Side-chain changes in a minibinder against flavodoxin

The target was flavodoxin from Methanobacteriaceae: MKTAIIYVSSHHGNTKKVLDVMAYSNDIDLLKISEAKKTDFSVYDAIGFASGIYFHKFHKGIEKLASEIDLTGKKVFTVYTCGINYINYARGIQKTIRSQDCEFIGGFSCRGYDTYGFFEKIGGIAKNHPNEKDFRKAREFIKNNLR

The starting design was a 71-residue minibinder: SLQEELEDYELLRAEMLAMMRKYLRTIRKLLAGGLKSKKARASLKEFKALYKKFQGIARGVKAIIEEKRAQ

Backbone model:
């Protein structure tokens, strides 16, 4: 299954670390927003949208692309990393995905070392994330959903 | 697995409680200092807001743990 994951990863590179694990030995192209804008998505069977979570939201540029790309007939998923992983921060982008004629196949999330905003004042949170348990779960998500 | 999920949420809750204790200690120091300056009063307001934020998160995580243990 040929897959593209469109991503933004900033600060400590938490999201990119997870995506590198997902793409290893798989037919997955990792595309920044600027690359995605120049991409013919007709060649992909699956599309992923990935970002870190800031102010309890998915990155706006990724949400915008989810509304603009023709997802018809594709398998679509979400990936995010966050400092405190107790609610579904991808609810908005997943609603946008489900409003289109595509198959939402699920979402993956894990914690990541976060020093954004007020976390900077307290020395950060989730310092030991992403870790090997997170990476194992990321591999399992790809194996179970993109075969 | 359910066991791994519970362990992760328990560690998250412990971290939130530790942050609450840290901020409560800071709040007590500011109050003991008498709040004589504009800076001290602004700091108190900020740390009270942080304490309440982590308290809310800790309560939410506790509810998740209880729900998963009932499965």
């Amino acid at each position: 299954m040929k897959t593209a994951i469109i991503y933004v990863s900033s600060h400590h590179g938490n999201t990119k670390k997870v995506l590198d694990v997902m793409a290893y030995s798989n037919d997955i192209d990792l595309l920044k927003i600027s690359e995605a804008k120049k991409t013919d998505f007709s060649v992909y069977d699956a599309i992923g949208f990935a970002s870190g979570i800031y102010f309890h939201k998915f990155h706006k540029g990724i949400e915008k692309l989810a509304s603009e790309i023709d997802l018809t007939g594709k398998k679509v998923f979400t990936v995010y990393t966050c400092g405190i992983n107790y609610i579904n921060y991808a609810r908005g982008i997943q609603k946008t995905i489900r409003s289109q004629d595509c198959e939402f196949i699920g979402g993956f999330s894990c914690r990541g070392y976060d020093t954004y905003g007020f976390f900077e004042k307290i020395g950060g949170i989730a310092k030991n994330h992403p870790n090997e348990k997170d990476f194992r779960k990321a591999r399992e998500f790809i194996k179970n959903n993109l075969r | 697995s359910l066991q791994e999920e519970l362990e992760d949420y328990e560690l998250l809750r412990a971290e939130m409680l530790a942050m609450m204790r840290k901020y409560l200690r800071t709040i007590r120091k500011l109050l003991a200092g008498g709040l004589k300056s504009k800076k001290a009063r602004a700091s108190l307001k900020e740390f009270k807001a942080l304490y309440k934020k982590f308290q809310g998160i800790a309560r939410g995580v506790k509810a998740i743990i209880e729900e998963k243990r009932a499965q």

Two binder helices lay across a hydrophobic patch formed by target Ile84, Tyr86 and Ile125 in loops and Phe118, Phe119 and Ile122 in a helix. Around it, target Arg111, Lys121, Lys133, Arg136 and Lys137 paired with acidic binder side chains. All structures and binding outcomes here were computed, not measured.

Each variant was made from the baseline, the best design up to that point, and compared with it. Mutations always refer to the binder.

Val61Ala shortened a side chain in the second helix that rested against target Tyr86. In this variant, predicted recognition of the target was poorer. No reliable bound structure emerged, but alanine may have been too short to cover the aromatic ring.

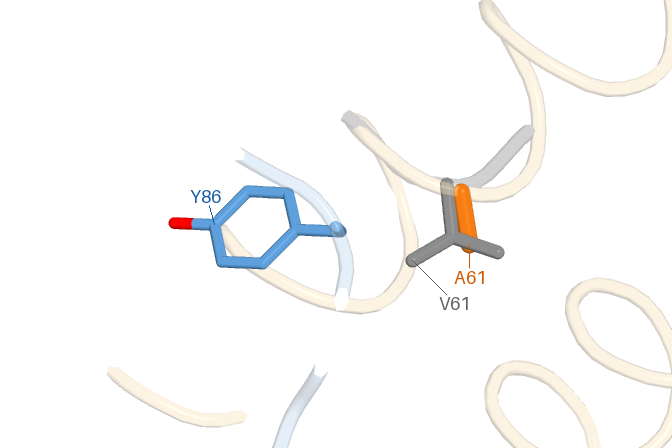
Val61Ala overlaid on the baseline pose, with the old side chain in gray, the new one in orange and target Tyr86 in blue. Throughout, dashed lines are the polar contacts of just the one model drawn; a bond that most other predictions lack is treated as absent in the text.

Glu7Ile and Phe54Ser came together. Binder Glu7 only grazed target Lys133, whereas Phe54 sat against target Phe118, Phe119 and Ile122. Against the baseline, modelled binding was judged worse, and the binder's placement was uncertain. Losing an aromatic ring from the hydrophobic patch seemed the likelier cause, although the mutations were not separated.

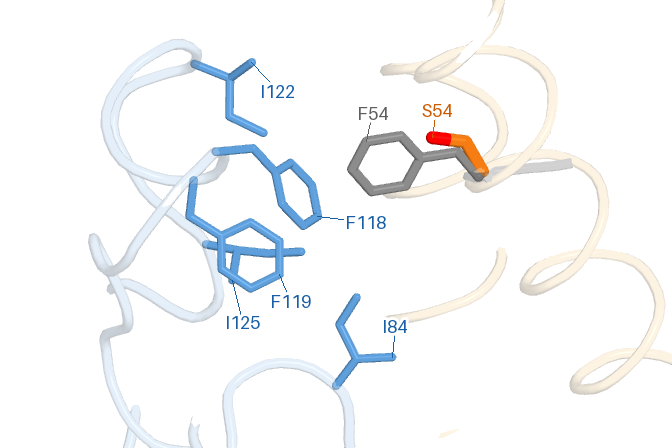
Phe54Ser on the baseline pose, among target Ile84, Phe118, Phe119, Ile122 and Ile125.

Glu15Ile was paired with Tyr23Met. Binder Glu15 formed a salt bridge with target Arg111, touched target Ile125 and hydrogen-bonded to the backbone of target Ala126, while binder Tyr23 leaned on target Ile122. Incorporating both was predicted to reduce affinity. The complex was poorly defined. Isoleucine cannot make either of glutamate's polar interactions, which may have mattered, but methionine could also have contributed.

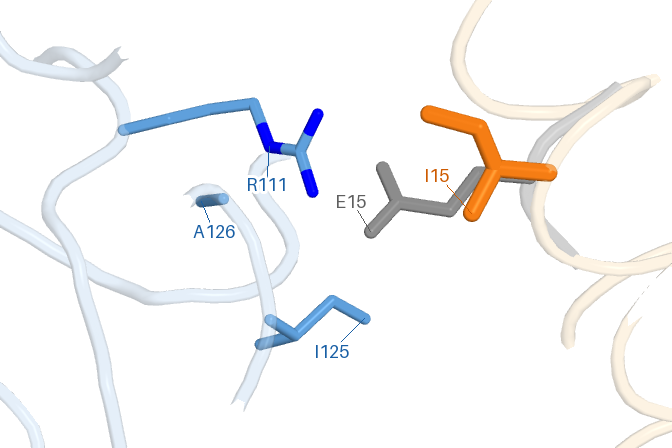
Glu15Ile on the baseline pose, beside target Arg111, Ile125 and Ala126.

Lys22Arg exchanged one positive side chain for another where the binder just brushed target Ile122. Computed recognition was poorer. The variant could not be placed reliably, and so faint an original contact did not explain the loss.

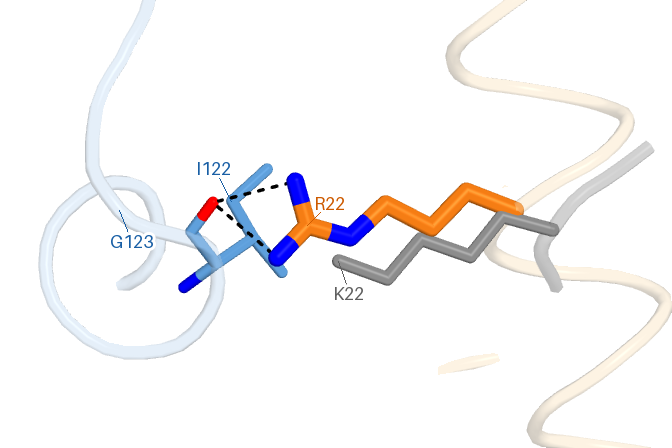
Lys22Arg near target Ile122 and Gly123.

Met19Lys and Ile57His put polar side chains at two hydrophobic positions. Binder Met19 had contacted target Ile122, and Ile57 had lain against target Ile84 and Tyr86. Compared with the baseline, predicted binding was judged worse. With no dependable structure, the loss could not be assigned to either mutation. In this background, the polar groups may not have found partners to repay the cost of shedding water.

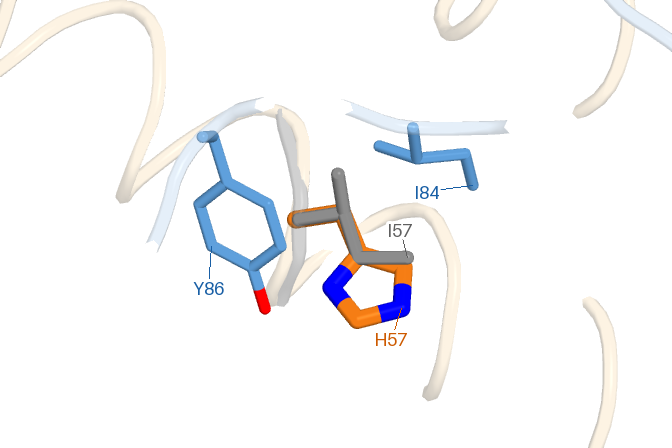
Ile57His on the baseline pose, beside target Ile84 and Tyr86.

Ile57Leu moved a branch in the side chain touching target Ile84 and Tyr86. This mutation was expected to reduce affinity. The binding geometry was unresolved, but because the two residues share size and hydrophobic character, the result suggested that shape mattered here.

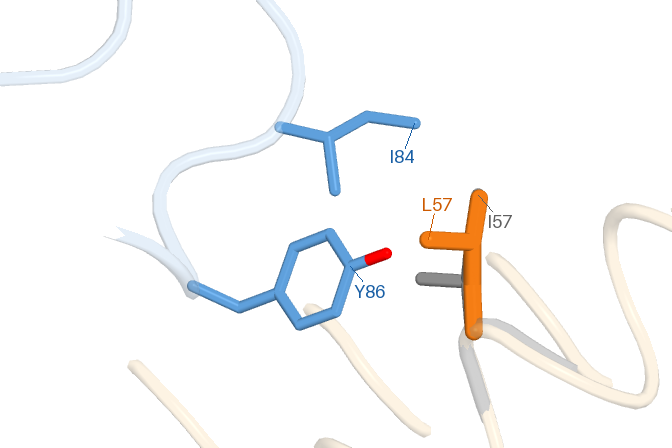
Ile57Leu on the baseline pose, with target Ile84 and Tyr86.

Tyr23Ile replaced the ring resting on target Ile122 with a smaller, branched side chain. In this variant, predicted recognition was better, and it became the baseline. Binder Ile23 made only glancing contact with target Ile122, so added packing did not explain the gain. Removing the bulky ring may have let the helices settle more easily.

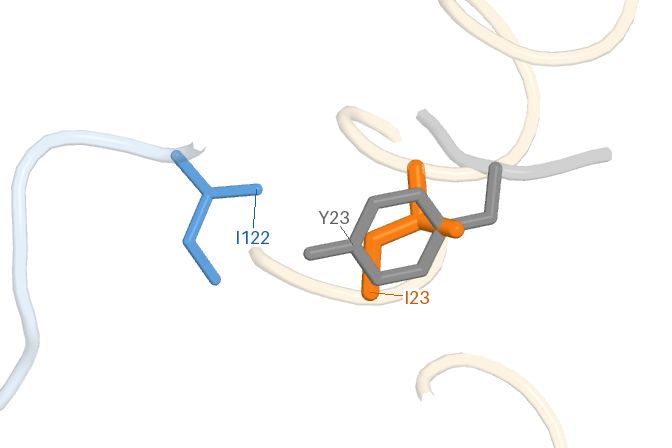
Tyr23Ile next to target Ile122.

Leu11Glu added a negative charge at a position with no consistent target contact. Against the new baseline, modelled binding was judged about equivalent, and the mutation was not kept. Binder Glu11 formed a salt bridge with target Arg111 and a hydrogen bond to target His129, while binder Met19 and Lys22 gained contacts with target Phe119 and Ile122, respectively. The new bridge may have added little because binder Glu15 already paired with that arginine.

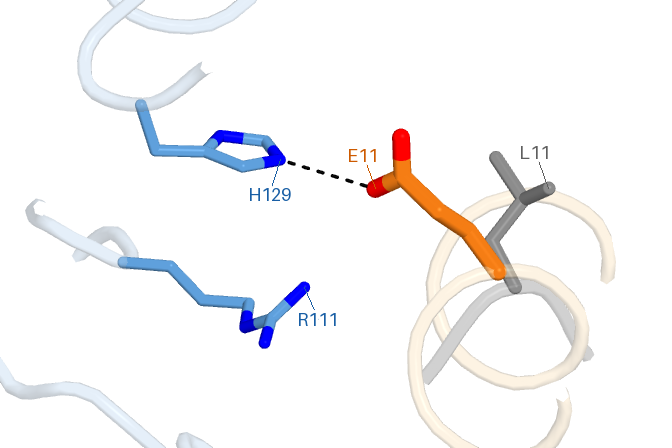
Leu11Glu with target Arg111 and His129.

Phe54Asp put a short acid in place of the ring touching target Phe119 and Ile122. Incorporating it was predicted to reduce affinity sharply. No trustworthy arrangement of the complex was found. Aspartate probably both left a gap and brought a charge into a nonpolar environment.

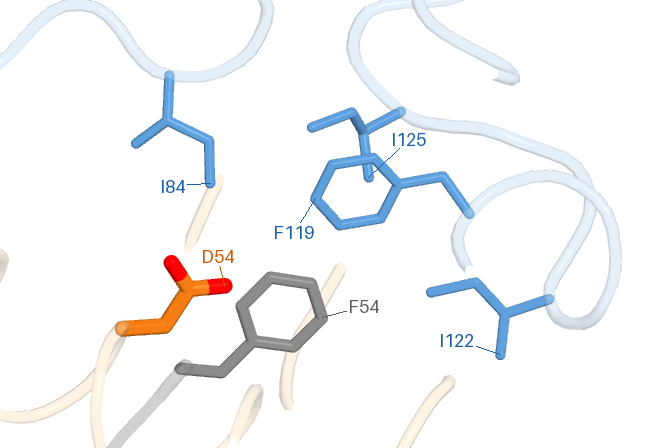
Phe54Asp on the baseline pose, among target Ile84, Phe119, Ile122 and Ile125.

Ile57Ser placed a small hydroxyl-bearing residue where isoleucine met target Ile84 and Tyr86. Computed recognition was much poorer. The binder's position was unclear, but serine presumably lacked the bulk to cover these loop residues.

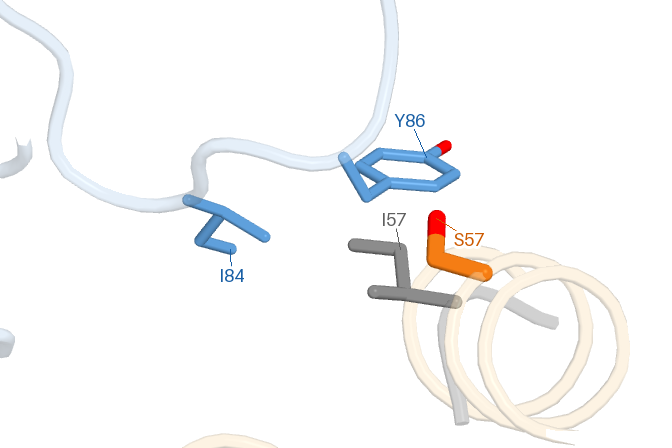
Ile57Ser on the baseline pose, facing target Ile84 and Tyr86.

Met19Lys and Ile57His were tried again, now alongside Ile23. As before, the methionine touched target Ile122, and the isoleucine at position 57 touched target Ile84 and Tyr86. Against the baseline, predicted binding was judged better, and both mutations were carried forward.

Binder Lys19 hydrogen-bonded to the backbone of target Ile122 and Gly124 while lying along target Ile122 and Ile125. Lysine suits such a spot because its long hydrocarbon stem ends in a hydrogen-bond donor. Binder His57 kept both earlier contacts and added a hydrogen bond to target Tyr86. Binder Leu12 also reached that tyrosine, and binder Lys22 engaged target Ile122, including its backbone. Neither mutation could be credited alone, but the reversal suggested that the pair's value depended on the residue at position 23.

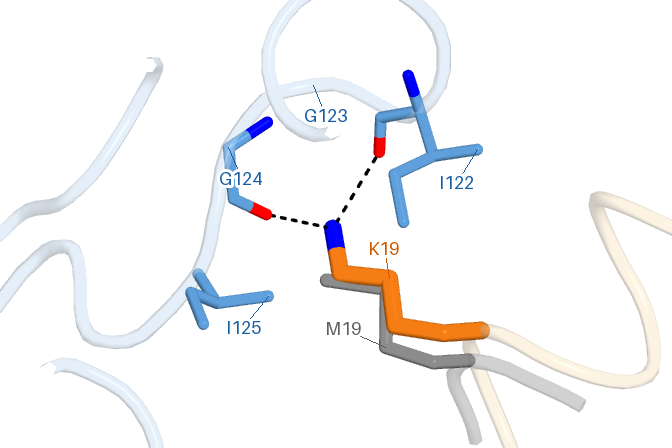
Met19Lys beside target Ile122, Gly123, Gly124 and Ile125.

Leu12Trp and Phe54Lys altered both helices. Binder Leu12 had contacted target Ile84, Tyr86 and Arg111, and Phe54 had contacted target Phe119, Ile122 and Ile125. Incorporating the pair was expected to reduce affinity greatly. The binder adopted a different pose, with Trp12 against target Ile84, Tyr86, Phe118 and Phe119, and Lys54 without a stable partner. Added bulk at one position and a charge at the other may have disrupted the original fit.

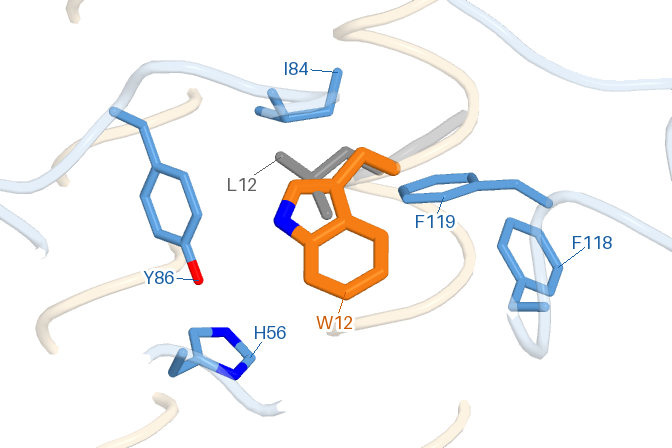
Leu12Trp with target Ile84, Tyr86, Phe118 and Phe119, the old binder overlaid on the new pose.

Lys19Leu was combined with Gly60Ala. Binder Lys19 had bonded to the backbone of target Ile122 and Gly124, while Gly60 lay just within reach of target Tyr86. Predicted recognition was much poorer, with no well-defined complex. Leucine's side chain cannot donate hydrogen bonds, and alanine might have crowded the tyrosine, so either could have been responsible.

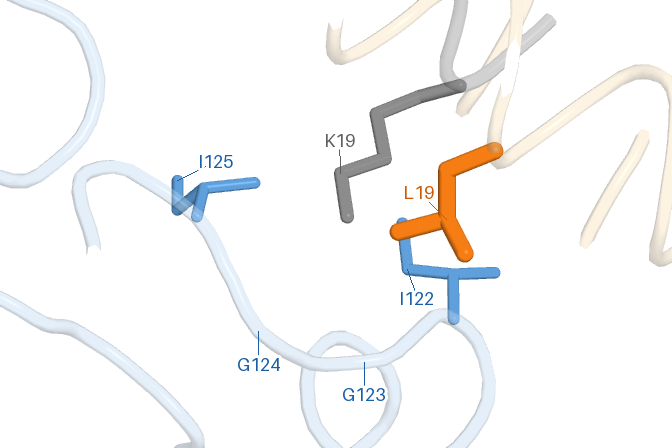
Lys19Leu on the baseline pose, with target Ile122, Gly123, Gly124 and Ile125.

Glu15Phe substituted an aromatic ring for the acid that engaged target Arg111, Ile125 and the Ala126 backbone. Relative to the baseline, modelled binding was judged far worse. The structure was uncertain, but losing the salt bridge and hydrogen bond was a plausible cause, as in the earlier variant containing Glu15Ile.

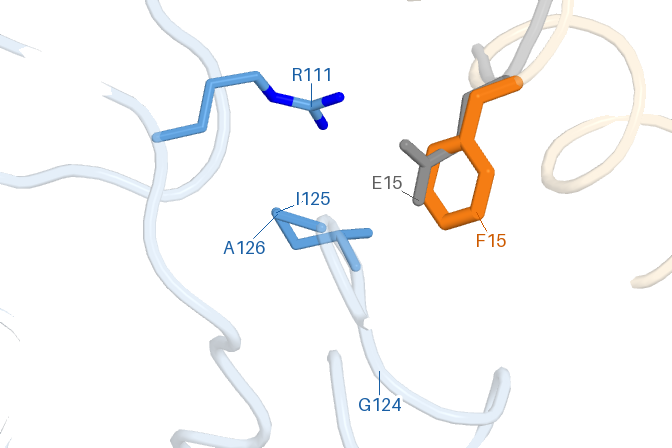
Glu15Phe on the baseline pose, near target Arg111, Gly124, Ile125 and Ala126.

Ile23Trp enlarged a side chain that now rested on target Ile122. Incorporating it was predicted to lower affinity substantially. Binder Trp23 touched target Phe118 and Ile122, and binder Phe54 also reached Phe118. However, binder Leu12 lost target Tyr86, binder Lys19 lost target Ile125, and binder Lys22 lost its backbone hydrogen bond. The large ring apparently made its contacts at the expense of the wider interface.

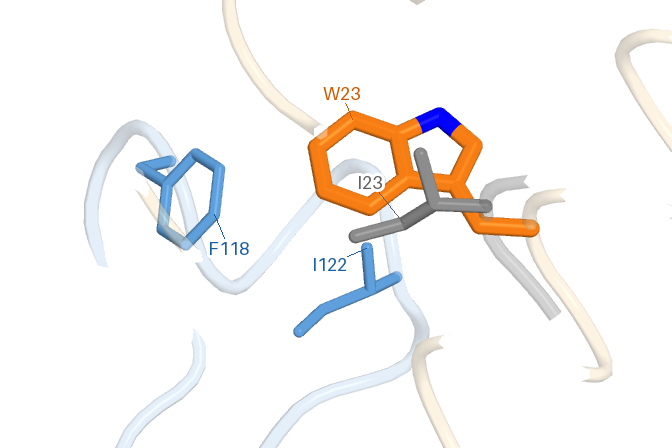
Ile23Trp with target Phe118 and Ile122.

Glu15Asp shortened the acid contacting target Arg111, Ile125 and Ala126 by one carbon. In this variant, computed recognition was poorer. Aspartate kept those interactions, but binder Leu12 and Lys19 lost contact with target Tyr86 and Ile125, respectively. Reaching the same partners with a shorter side chain may have shifted the first helix.

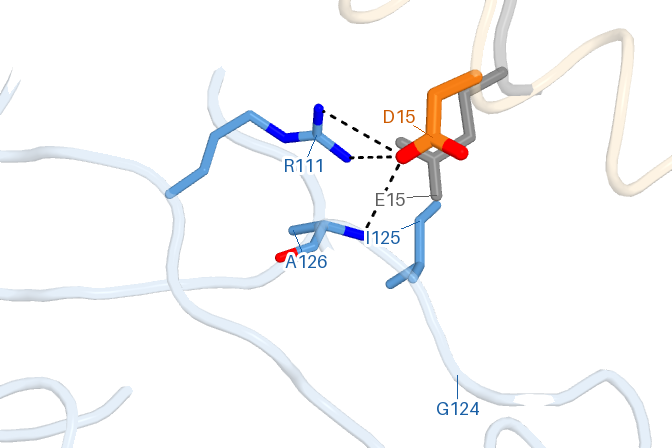
Glu15Asp beside target Arg111, Gly124, Ile125 and Ala126.

Leu50Asn introduced a polar amide where leucine touched target Phe118 and Ile122. Against the baseline, predicted binding was judged far better, and the mutation was kept. Binder Asn50 retained only the Phe118 contact. Binder Ile23 switched from target Ile122 to Phe118, and binder Glu15 no longer touched target Ile125. No new hydrogen bond to the target appeared. Eased crowding was possible, but the contacts did not explain so large a gain.

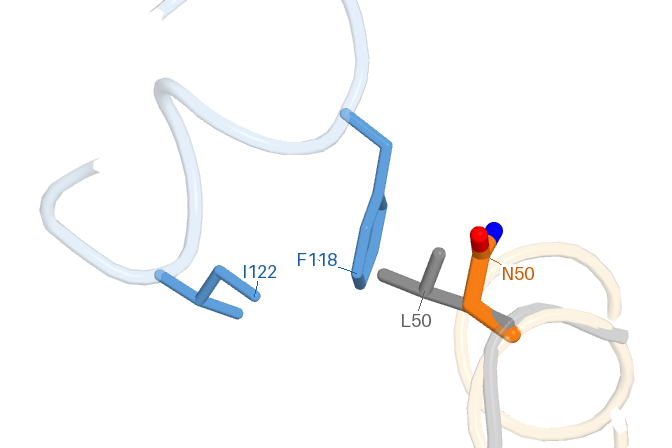
Leu50Asn near target Phe118 and Ile122.

Glu46Pro replaced a residue that lay against target Phe118 and Lys121 and formed a salt bridge with the latter. Incorporating it was expected to reduce affinity severely. No reliable binding mode emerged. Proline removed the charge and, lacking a backbone amide hydrogen, may also have distorted the second helix.

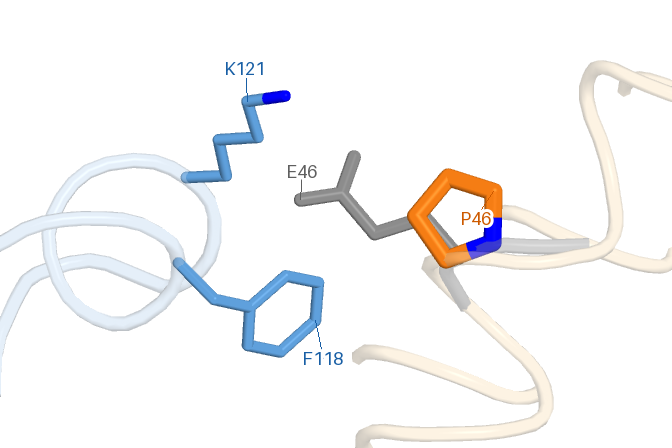
Glu46Pro on the baseline pose, with target Phe118 and Lys121.

Glu46Lys reversed the charge of that same neighbor of target Phe118 and Lys121. Predicted recognition was much poorer. Binder Lys46 made no lasting target contact, perhaps because target Lys121 repelled it. Since lysine is well tolerated in helices, this pointed to a role for the acid itself.

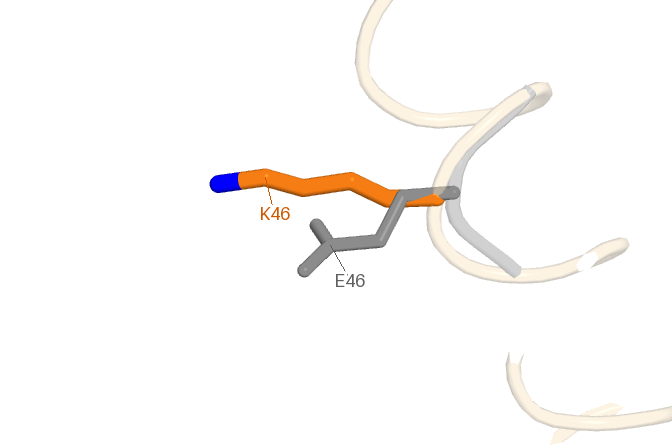
Glu46Lys, with the old binder overlaid on the new pose and no target residue close enough to draw.

The best design overall carried Met19Lys, Tyr23Ile, Leu50Asn and Ile57His. Its predicted binding was far better than that of the starting design, and its interface was modelled with confidence.

Its sequence was: SLQEELEDYELLRAEMLAKMRKILRTIRKLLAGGLKSKKARASLKEFKANYKKFQGHARGVKAIIEEKRAQ

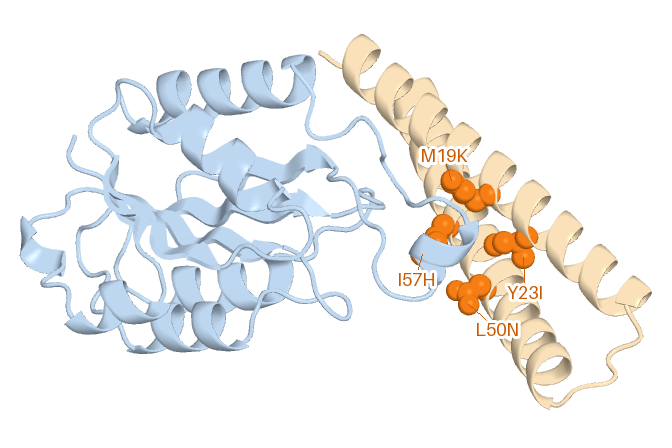
The final complex, with the target in pale blue, the binder in pale orange and side chains that differ from the start as orange spheres.

The predictions favored a hydrophobic center, with binder Phe54 against target Ile84, Phe119, Ile122 and Ile125, and binder Leu12 and Val61 covering target Tyr86. Around it, they favored glutamates at binder positions 15 and 46, opposite target Arg111 and Lys121. Binder Glu4 and Asp8 supplied further salt bridges, and Tyr9, Met16 and Ile64 further packing, although none of these was varied. Near target Phe118, the modestly sized binder residues Ile23 and Asn50 were preferred. Binder Lys19 and His57, each combining packing with hydrogen bonding to the target's loops, were favored as a pair once Ile23 was present.

The predictions disfavored variants with small polar or charged residues at binder position 54, large rings at 23, hydrophobic residues or a shorter acid at 15, and proline or lysine at 46. Serine at 57 also fared poorly, as did the conservative choices of leucine at 57, arginine at 22 and alanine at 61. Extra contacts alone did not ensure better predicted binding, particularly when they displaced others across the interface.